The target is a bacterial RelE/ParE family toxin from a type II toxin-antitoxin system, with the sequence: MAYRVDISIPALADAEDAYFWVKHHSPTTAGDWYEGLLSAINSLENSPLRCPLAPENADVTLEVRQLLYGKRQQQYRVLFGIEYDDEAGEQIVRVYRIWHSARRKATAEDIKEGHVKQGP

The starting design is a minibinder of 89 residues: NEEEKKKKRRRKKRRPELKPVINKNPNSPNPRATHEQYFYILAPIEGEGEDNIEEVTEEEEEKEEEEQDRRIEAFFATARAVAAALAAQ

A model of the two together, with the target as the first chain:
Amino acid sequence: MAYRVDISIPALADAEDAYFWVKHHSPTTAGDWYEGLLSAINSLENSPLRCPLAPENADVTLEVRQLLYGKRQQQYRVLFGIEYDDEAGEQIVRVYRIWHSARRKATAEDIKEGHVKQGP
Amino acid sequence: NEEEKKKKRRRKKRRPELKPVINKNPNSPNPRATHEQYFYILAPIEGEGEDNIEEVTEEEEEKEEEEQDRRIEAFFATARAVAAALAAQ
């Protein structure tokens, strides 16, 4: 069964940062790189559970998985989870953040920004 | 007198696009908190029918790359404006 894949506003901002970072280092390839990133994210519509739990899971209450995209200095971690979307009445894949692989681990707060349910 | 520019065969490019979605929770106590329920989704990525291969010159490919960059950057500029508008509510 295919999942709908949503990209949160913080994750979209992360994608912009990633695009311009890649463009600075590889200006002629950044466009294809970015479209490849979107295609990789779309692949989560099928079998998102194939992606392992992210290291962040040790410190957050949400089940967070990661999908690696890119190579070498352009490798990014797509941090996502499977959530129930009340309006659609279905489970969906939600992308919380898109962070460079060399970056620190995301905290619960960083993941919460990408998670749309309001806290108390 | 000049050599005709060589064409090469390639797979037609698929241009994934993000579309905004508002995920309204009917139990939300604040109907104006839409920025926390605002997402983007990929538009369905469709093949180009039976004809998935095209021929392009290097010049056409370079122009496509420039247009691609322009379109991506315009999308992000628009997305930033939308996010700023939602945050101001």

The site combines a target strand with neighbouring helices. Binder Tyr40 pairs with target Ile7 through backbone hydrogen bonding, while a binder helix lays Ile72, Phe75 and Phe76 against a hydrophobic patch that includes target Leu12, Tyr19 and Tyr34. Salt bridges form with target Glu16, Lys23, Asp32 and Glu35.

All structures and binding outcomes here are computed rather than measured. Each variant is made from, and compared with, the best design so far, called the parent sequence.

## Variant 1: Y38V

Binder Tyr38, on the pairing strand, rests against target Ile9. Replacing it with valine leaves predicted binding about the same. Valine still reaches Ile9, suggesting that this contact needs no aromatic ring. The substitution is not kept.

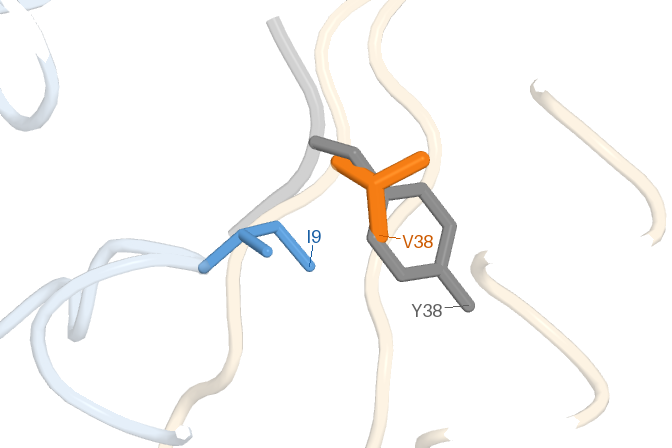
Y38V beside target Ile9, with the old side chain gray, the new one orange and the target residue blue. Only one of the repeated predictions is pictured each time, with dashes for its possible hydrogen bonds; the description keeps to bonds found in a majority of the models.

## Variant 2: H35F

Phenylalanine replaces binder His35, a strand residue with no lasting target contact. The variant is a poorer predicted binder and is set aside. The new ring meets target Ile9, but the binder shifts, and its Arg15 and Pro16 lose touch with target Glu35. The added packing may not repay that disturbance.

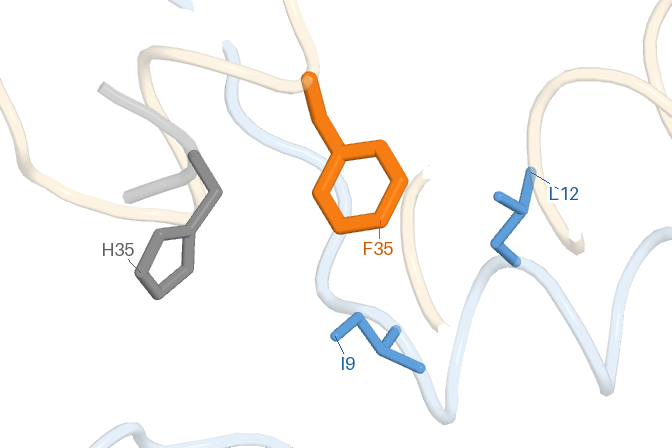
H35F with target Ile9 and Leu12, the old binder superimposed on the new pose.

## Variant 3: K24E

Binder Lys24 hydrogen-bonds to the backbone of target Glu87, in a loop. With glutamate there, the design ranks about level. The bond disappears and binder Glu36 picks up target Val116, so the bond is probably either minor or compensated. The parent sequence stands.

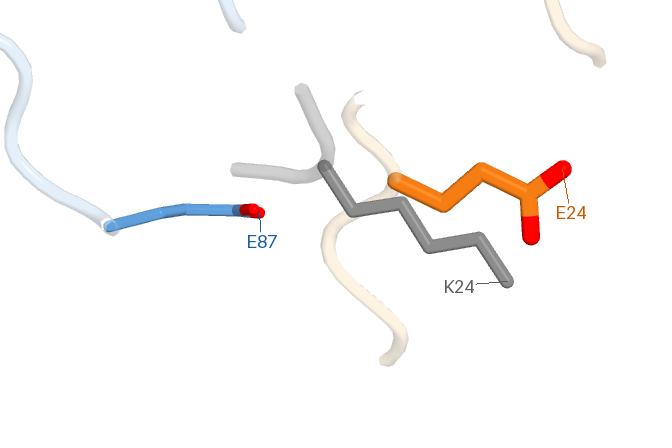
K24E near target Glu87.

## Variant 4: L42R and D69E

Binder Leu42 lies against target Leu38 and Asn42, while binder Asp69, on the helix, grazes target Tyr19, Lys23, Pro27 and Gly31. The pair makes little difference in silico and is not retained. In a shifted pose, Arg42 finds no stable partner and Glu69 forms a salt bridge with target Lys23. Gains and losses may cancel.

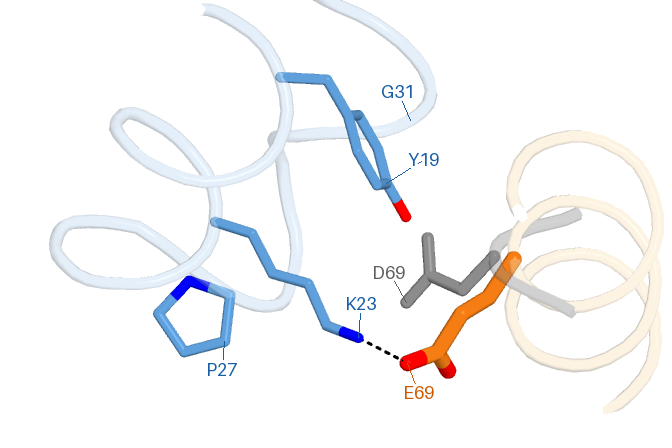
D69E among target Tyr19, Lys23, Pro27 and Gly31.

## Variant 5: I41F and F75L

Binder Ile41 contacts target Arg4 and Asp6, and binder Phe75 covers target Leu12. This variant comes out far behind in the prediction and is discarded. It cannot be placed reliably on the target, so its contacts are unknown. Crowding at the strand or reduced packing from the helix could be responsible.

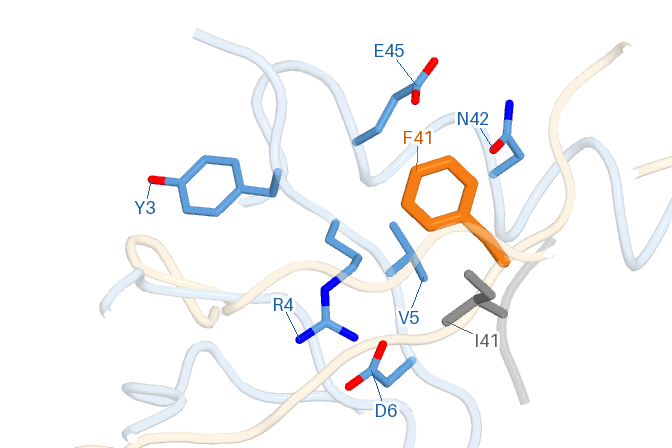
I41F laid onto the earlier design's pose, with target Tyr3, Arg4, Val5, Asp6, Asn42 and Glu45.

## Variant 6: K24F and E73L

Binder Lys24 reaches the backbone of target Glu87. Binder Glu73 lies against target Tyr19 and Phe20, hydrogen-bonds to that tyrosine and pairs with target Lys23. Together the substitutions are predicted to impair binding, and both are dropped. The pose moves, Phe24 has no regular contact, and Leu73 retains only Phe20. Since glutamate was tolerated at position 24, losing the polar bonds of Glu73 is a plausible cause, though it is not tested alone.

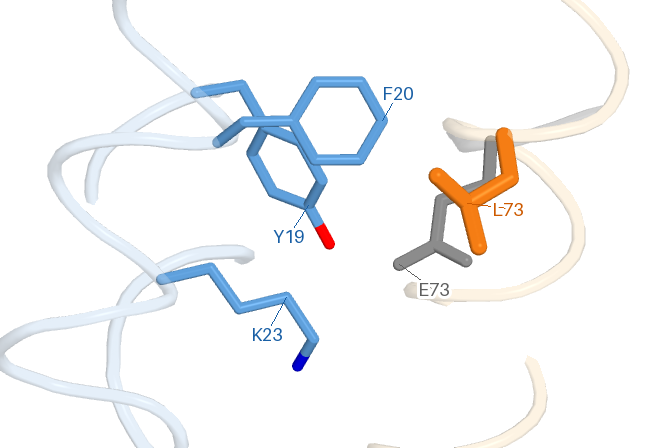
E73L facing target Tyr19, Phe20 and Lys23.

## Variant 7: F39M and E65L

Binder Phe39 spans target Asp6, Ile7, Ser8 and Arg94, and binder Glu65 just brushes target Thr28. The ranking hardly moves, so the parent sequence stays. Met39 reaches the same residues, probably because it is long and flexible, while Leu65 remains at the fringe.

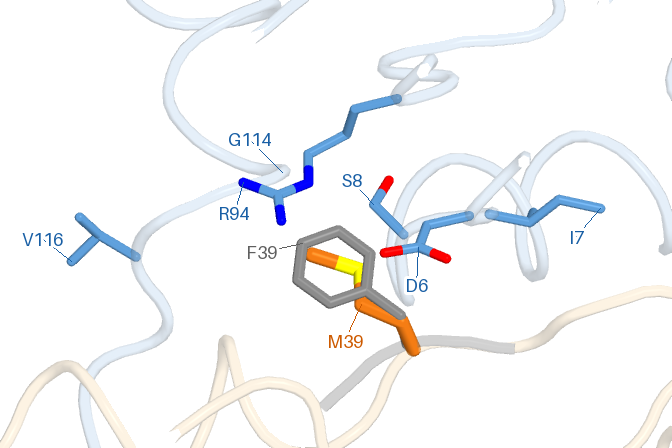
F39M with target Asp6, Ile7, Ser8, Arg94, Gly114 and Val116.

## Variant 8: Y40W

Binder Tyr40 pairs with the backbone of target Ile7 and leans on target Leu12. Tryptophan performs about equally in silico and is not adopted. Both interactions survive, as might be expected when one uses the backbone and the other suits either aromatic side chain.

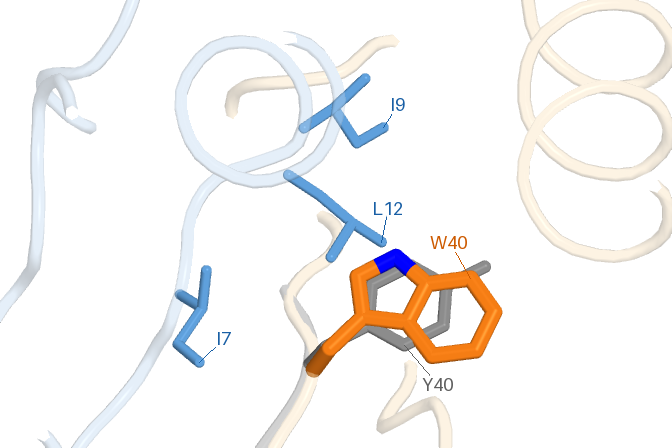
Y40W beside target Ile7, Ile9 and Leu12.

## Variant 9: I45S

Binder Ile45, in a loop, makes only glancing contact with target Asn42. Serine leaves the prediction essentially unchanged and is not kept. It has no persistent target contact, suggesting that hydrophobic bulk here contributes little.

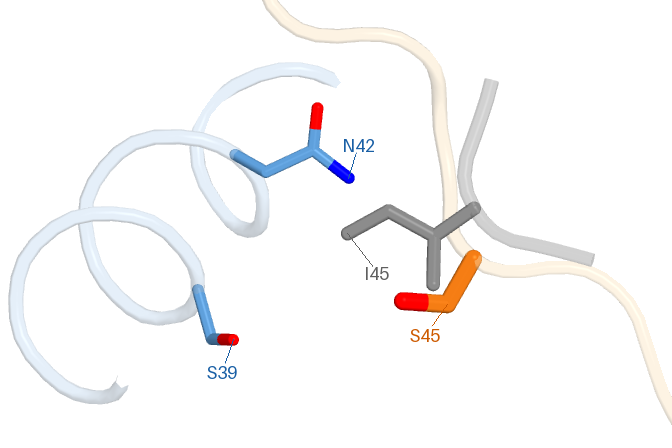
I45S near target Ser39 and Asn42.

## Variant 10: P16L and E65R

Binder Pro16, in a strand, sits against target Glu35 and Leu38, while binder Glu65 skims target Thr28. The variant ranks higher and becomes the parent sequence. Leu16 contacts target Leu38 and Asn42, Arg65 settles against Thr28, and binder Leu42 gains target Ile7 and Ile41. Broader packing may outweigh the lost salt bridge between binder Arg15 and target Glu35, but neither substitution can be credited separately.

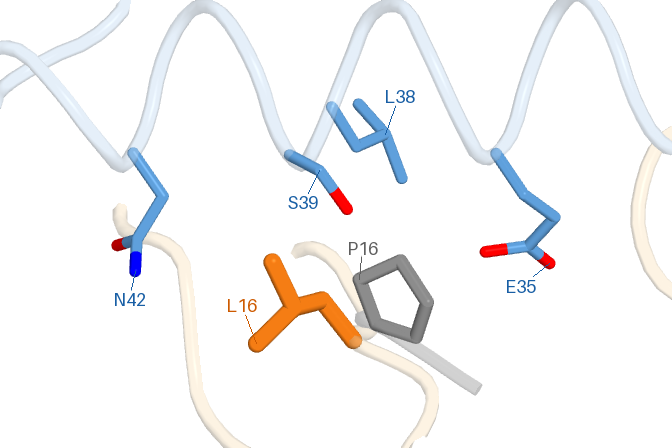
P16L with target Glu35, Leu38, Ser39 and Asn42.

## Variant 11: D69E and F75Y

In the new parent sequence, binder Asp69 forms a salt bridge with target Lys23, and binder Phe75 touches target Leu12. The double substitution underperforms in silico and is rejected. Glu69 preserves the bridge, whereas Tyr75 loses Leu12. A hydroxyl may fit poorly at this hydrophobic spot, although the two effects are not separated.

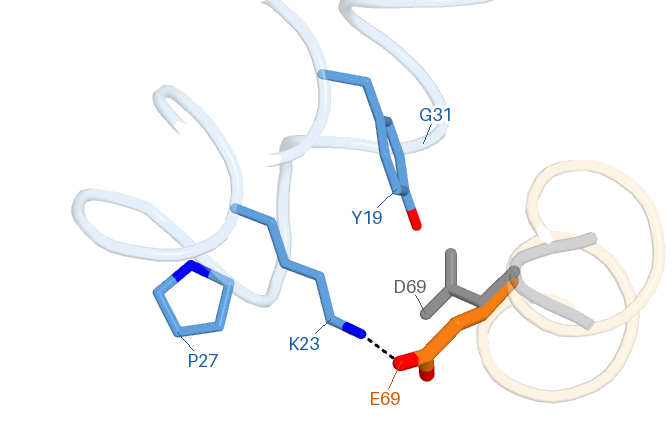
D69E alongside target Tyr19, Lys23, Pro27 and Gly31.

## Variant 12: F39I

Binder Phe39 now lies across target Arg4 and Asp6. With isoleucine the design ranks lower, so phenylalanine stays. Ile39 holds only Asp6. Methionine was tolerated in the earlier parent sequence, which suggests that this position needs more reach than a short, beta-branched side chain offers.

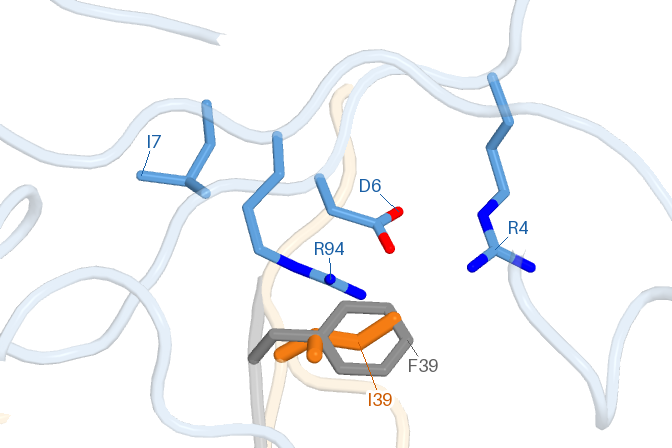
F39I with target Arg4, Asp6, Ile7 and Arg94.

## Variant 13: F76E

Binder Phe76 nestles among target Leu12, Ala15, Glu16, Tyr19 and Tyr34. Glutamate makes a far poorer predicted binder and is discarded. It hydrogen-bonds to Tyr34 but gives up Leu12, Ala15 and Tyr19, and places a negative charge beside Glu16. Lost hydrophobic packing and charge repulsion probably act together.

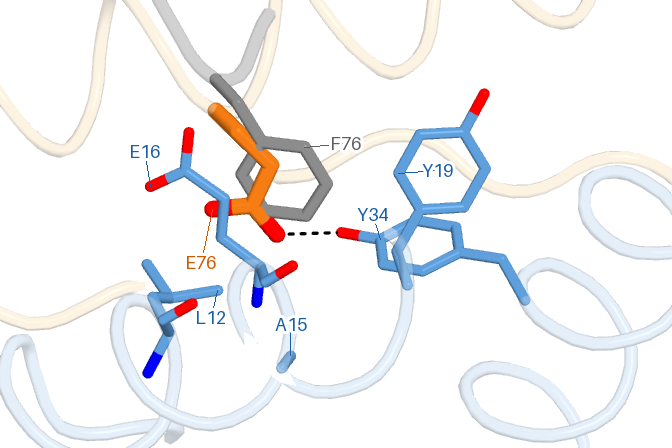
F76E among target Leu12, Ala15, Glu16, Tyr19 and Tyr34.

## Variant 14: R14Y

Binder Arg14 is a strand residue without a consistent target partner. Tyrosine is predicted to improve binding and joins the parent sequence. Its side chain lies against target Ser39 and Asn42, and the residue hydrogen-bonds to the latter. The pose shifts, bringing binder Gln37 to target Val116 and binder Phe39 back to target Ile7 and Ser8. A broad ring with a polar tip may suit this uncharged, polar stretch of helix.

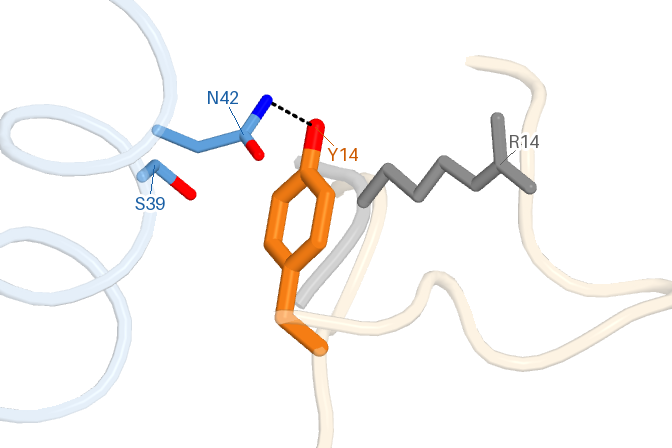
R14Y with target Ser39 and Asn42, the old binder superimposed on the new pose.

## Variant 15: K24R

Binder Lys24 no longer holds any target residue steadily. Arginine comes out about even in the prediction and is not retained. It too finds no partner, consistent with a peripheral position.

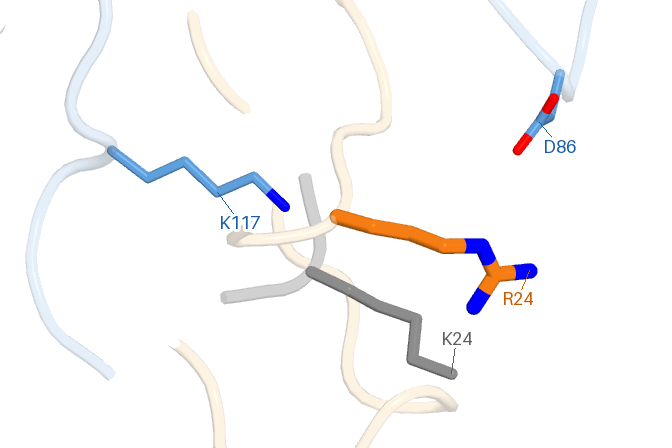
K24R near target Asp86 and Lys117.

## Variant 16: V21A and H35I

On the binder's strands, Val21 has no sustained target contact and His35 only grazes target Gln118. The pair comes out behind in the prediction and is dropped. Neither new residue engages the target, and the contacts do not explain the decline.

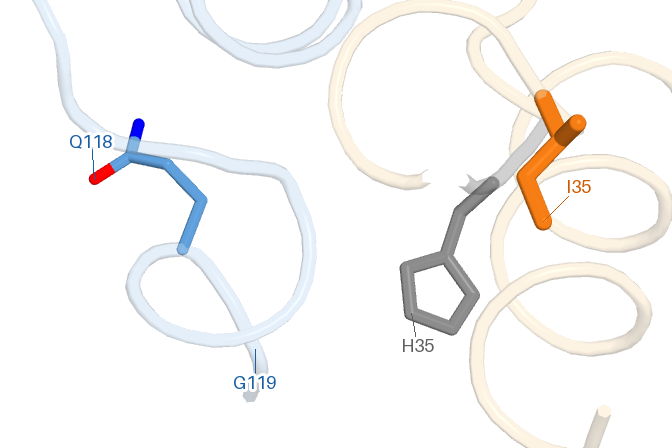
H35I near target Gln118 and Gly119.

## Variant 17: V21A

Binder Val21, away from the interface, now changes to alanine alone. Predicted binding is about the same, and the parent sequence stands. Ala21 likewise stays clear of the target. The preceding decline therefore probably involves H35I, alone or in combination with V21A.

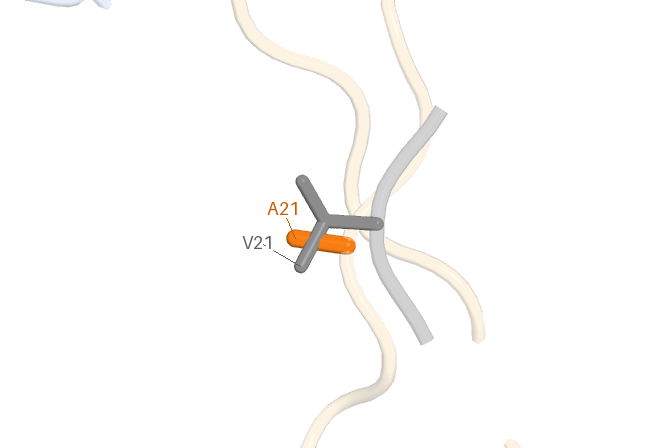
V21A, with no target residue close enough to draw.

## Variant 18: I41T

Binder Ile41 now touches target Val5 and Asp6 only lightly. The threonine variant ranks alongside the parent sequence and is not adopted. Thr41 contacts target Arg4 and hydrogen-bonds to Asp6, but binder Tyr14 loses its hydrogen bond to target Asn42, perhaps offsetting the gain.

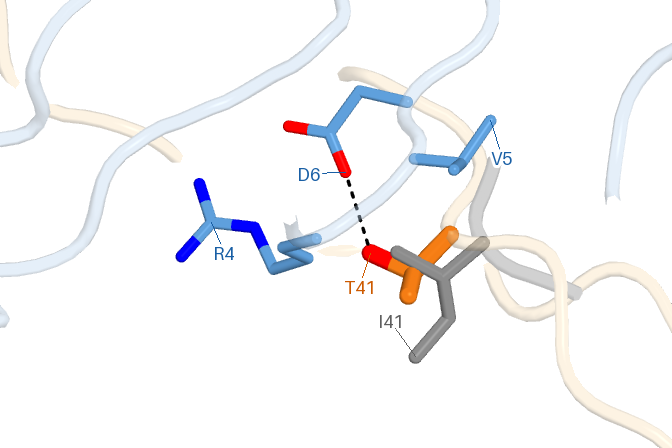
I41T beside target Arg4, Val5 and Asp6.

The best design overall is variant 14, which carries R14Y, P16L and E65R. It outperforms the starting design in silico, and its interface is modelled with confidence.

Its sequence is: NEEEKKKKRRRKKYRLELKPVINKNPNSPNPRATHEQYFYILAPIEGEGEDNIEEVTEEEEEKEREEQDRRIEAFFATARAVAAALAAQ

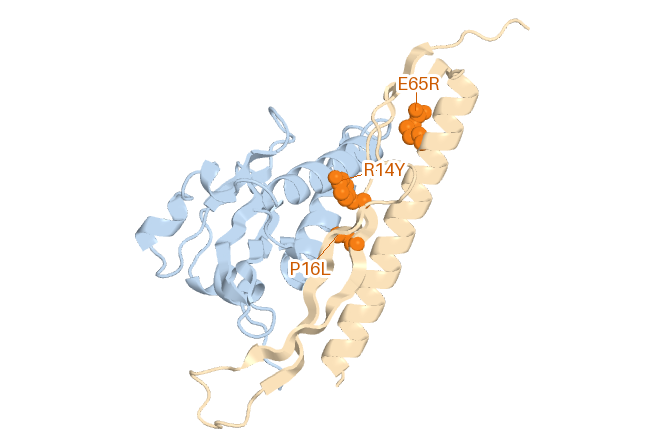
The final complex, with the target pale blue, the binder pale orange and side chains that differ from the start as orange spheres.

Against this target, the predictions favor a binder that combines strand pairing with a hydrophobic helix face. On the strand, position 40 bonds to the backbone of target Ile7 and accepts tyrosine or tryptophan, while position 39 suits a long side chain such as phenylalanine or methionine. On the helix, Ile72, Phe75 and Phe76 cover the patch around target Leu12, Tyr19 and Tyr34, with the most direct evidence for Phe76. Complementary charges border this face: binder Asp69 and Glu73 meet target Lys23, binder Arg71 meets target Glu35, and binder Arg80 meets target Glu16.

The predictions also favor tyrosine at binder position 14, against the same target helix as binder Leu42, and the combination of Leu16 with Arg65. They disfavor a negative charge at 76, isoleucine at 39 and, apparently, hydrophobic replacements for His35. Replacing binder Glu73 or Phe75 looks risky too, although that evidence comes only from paired substitutions.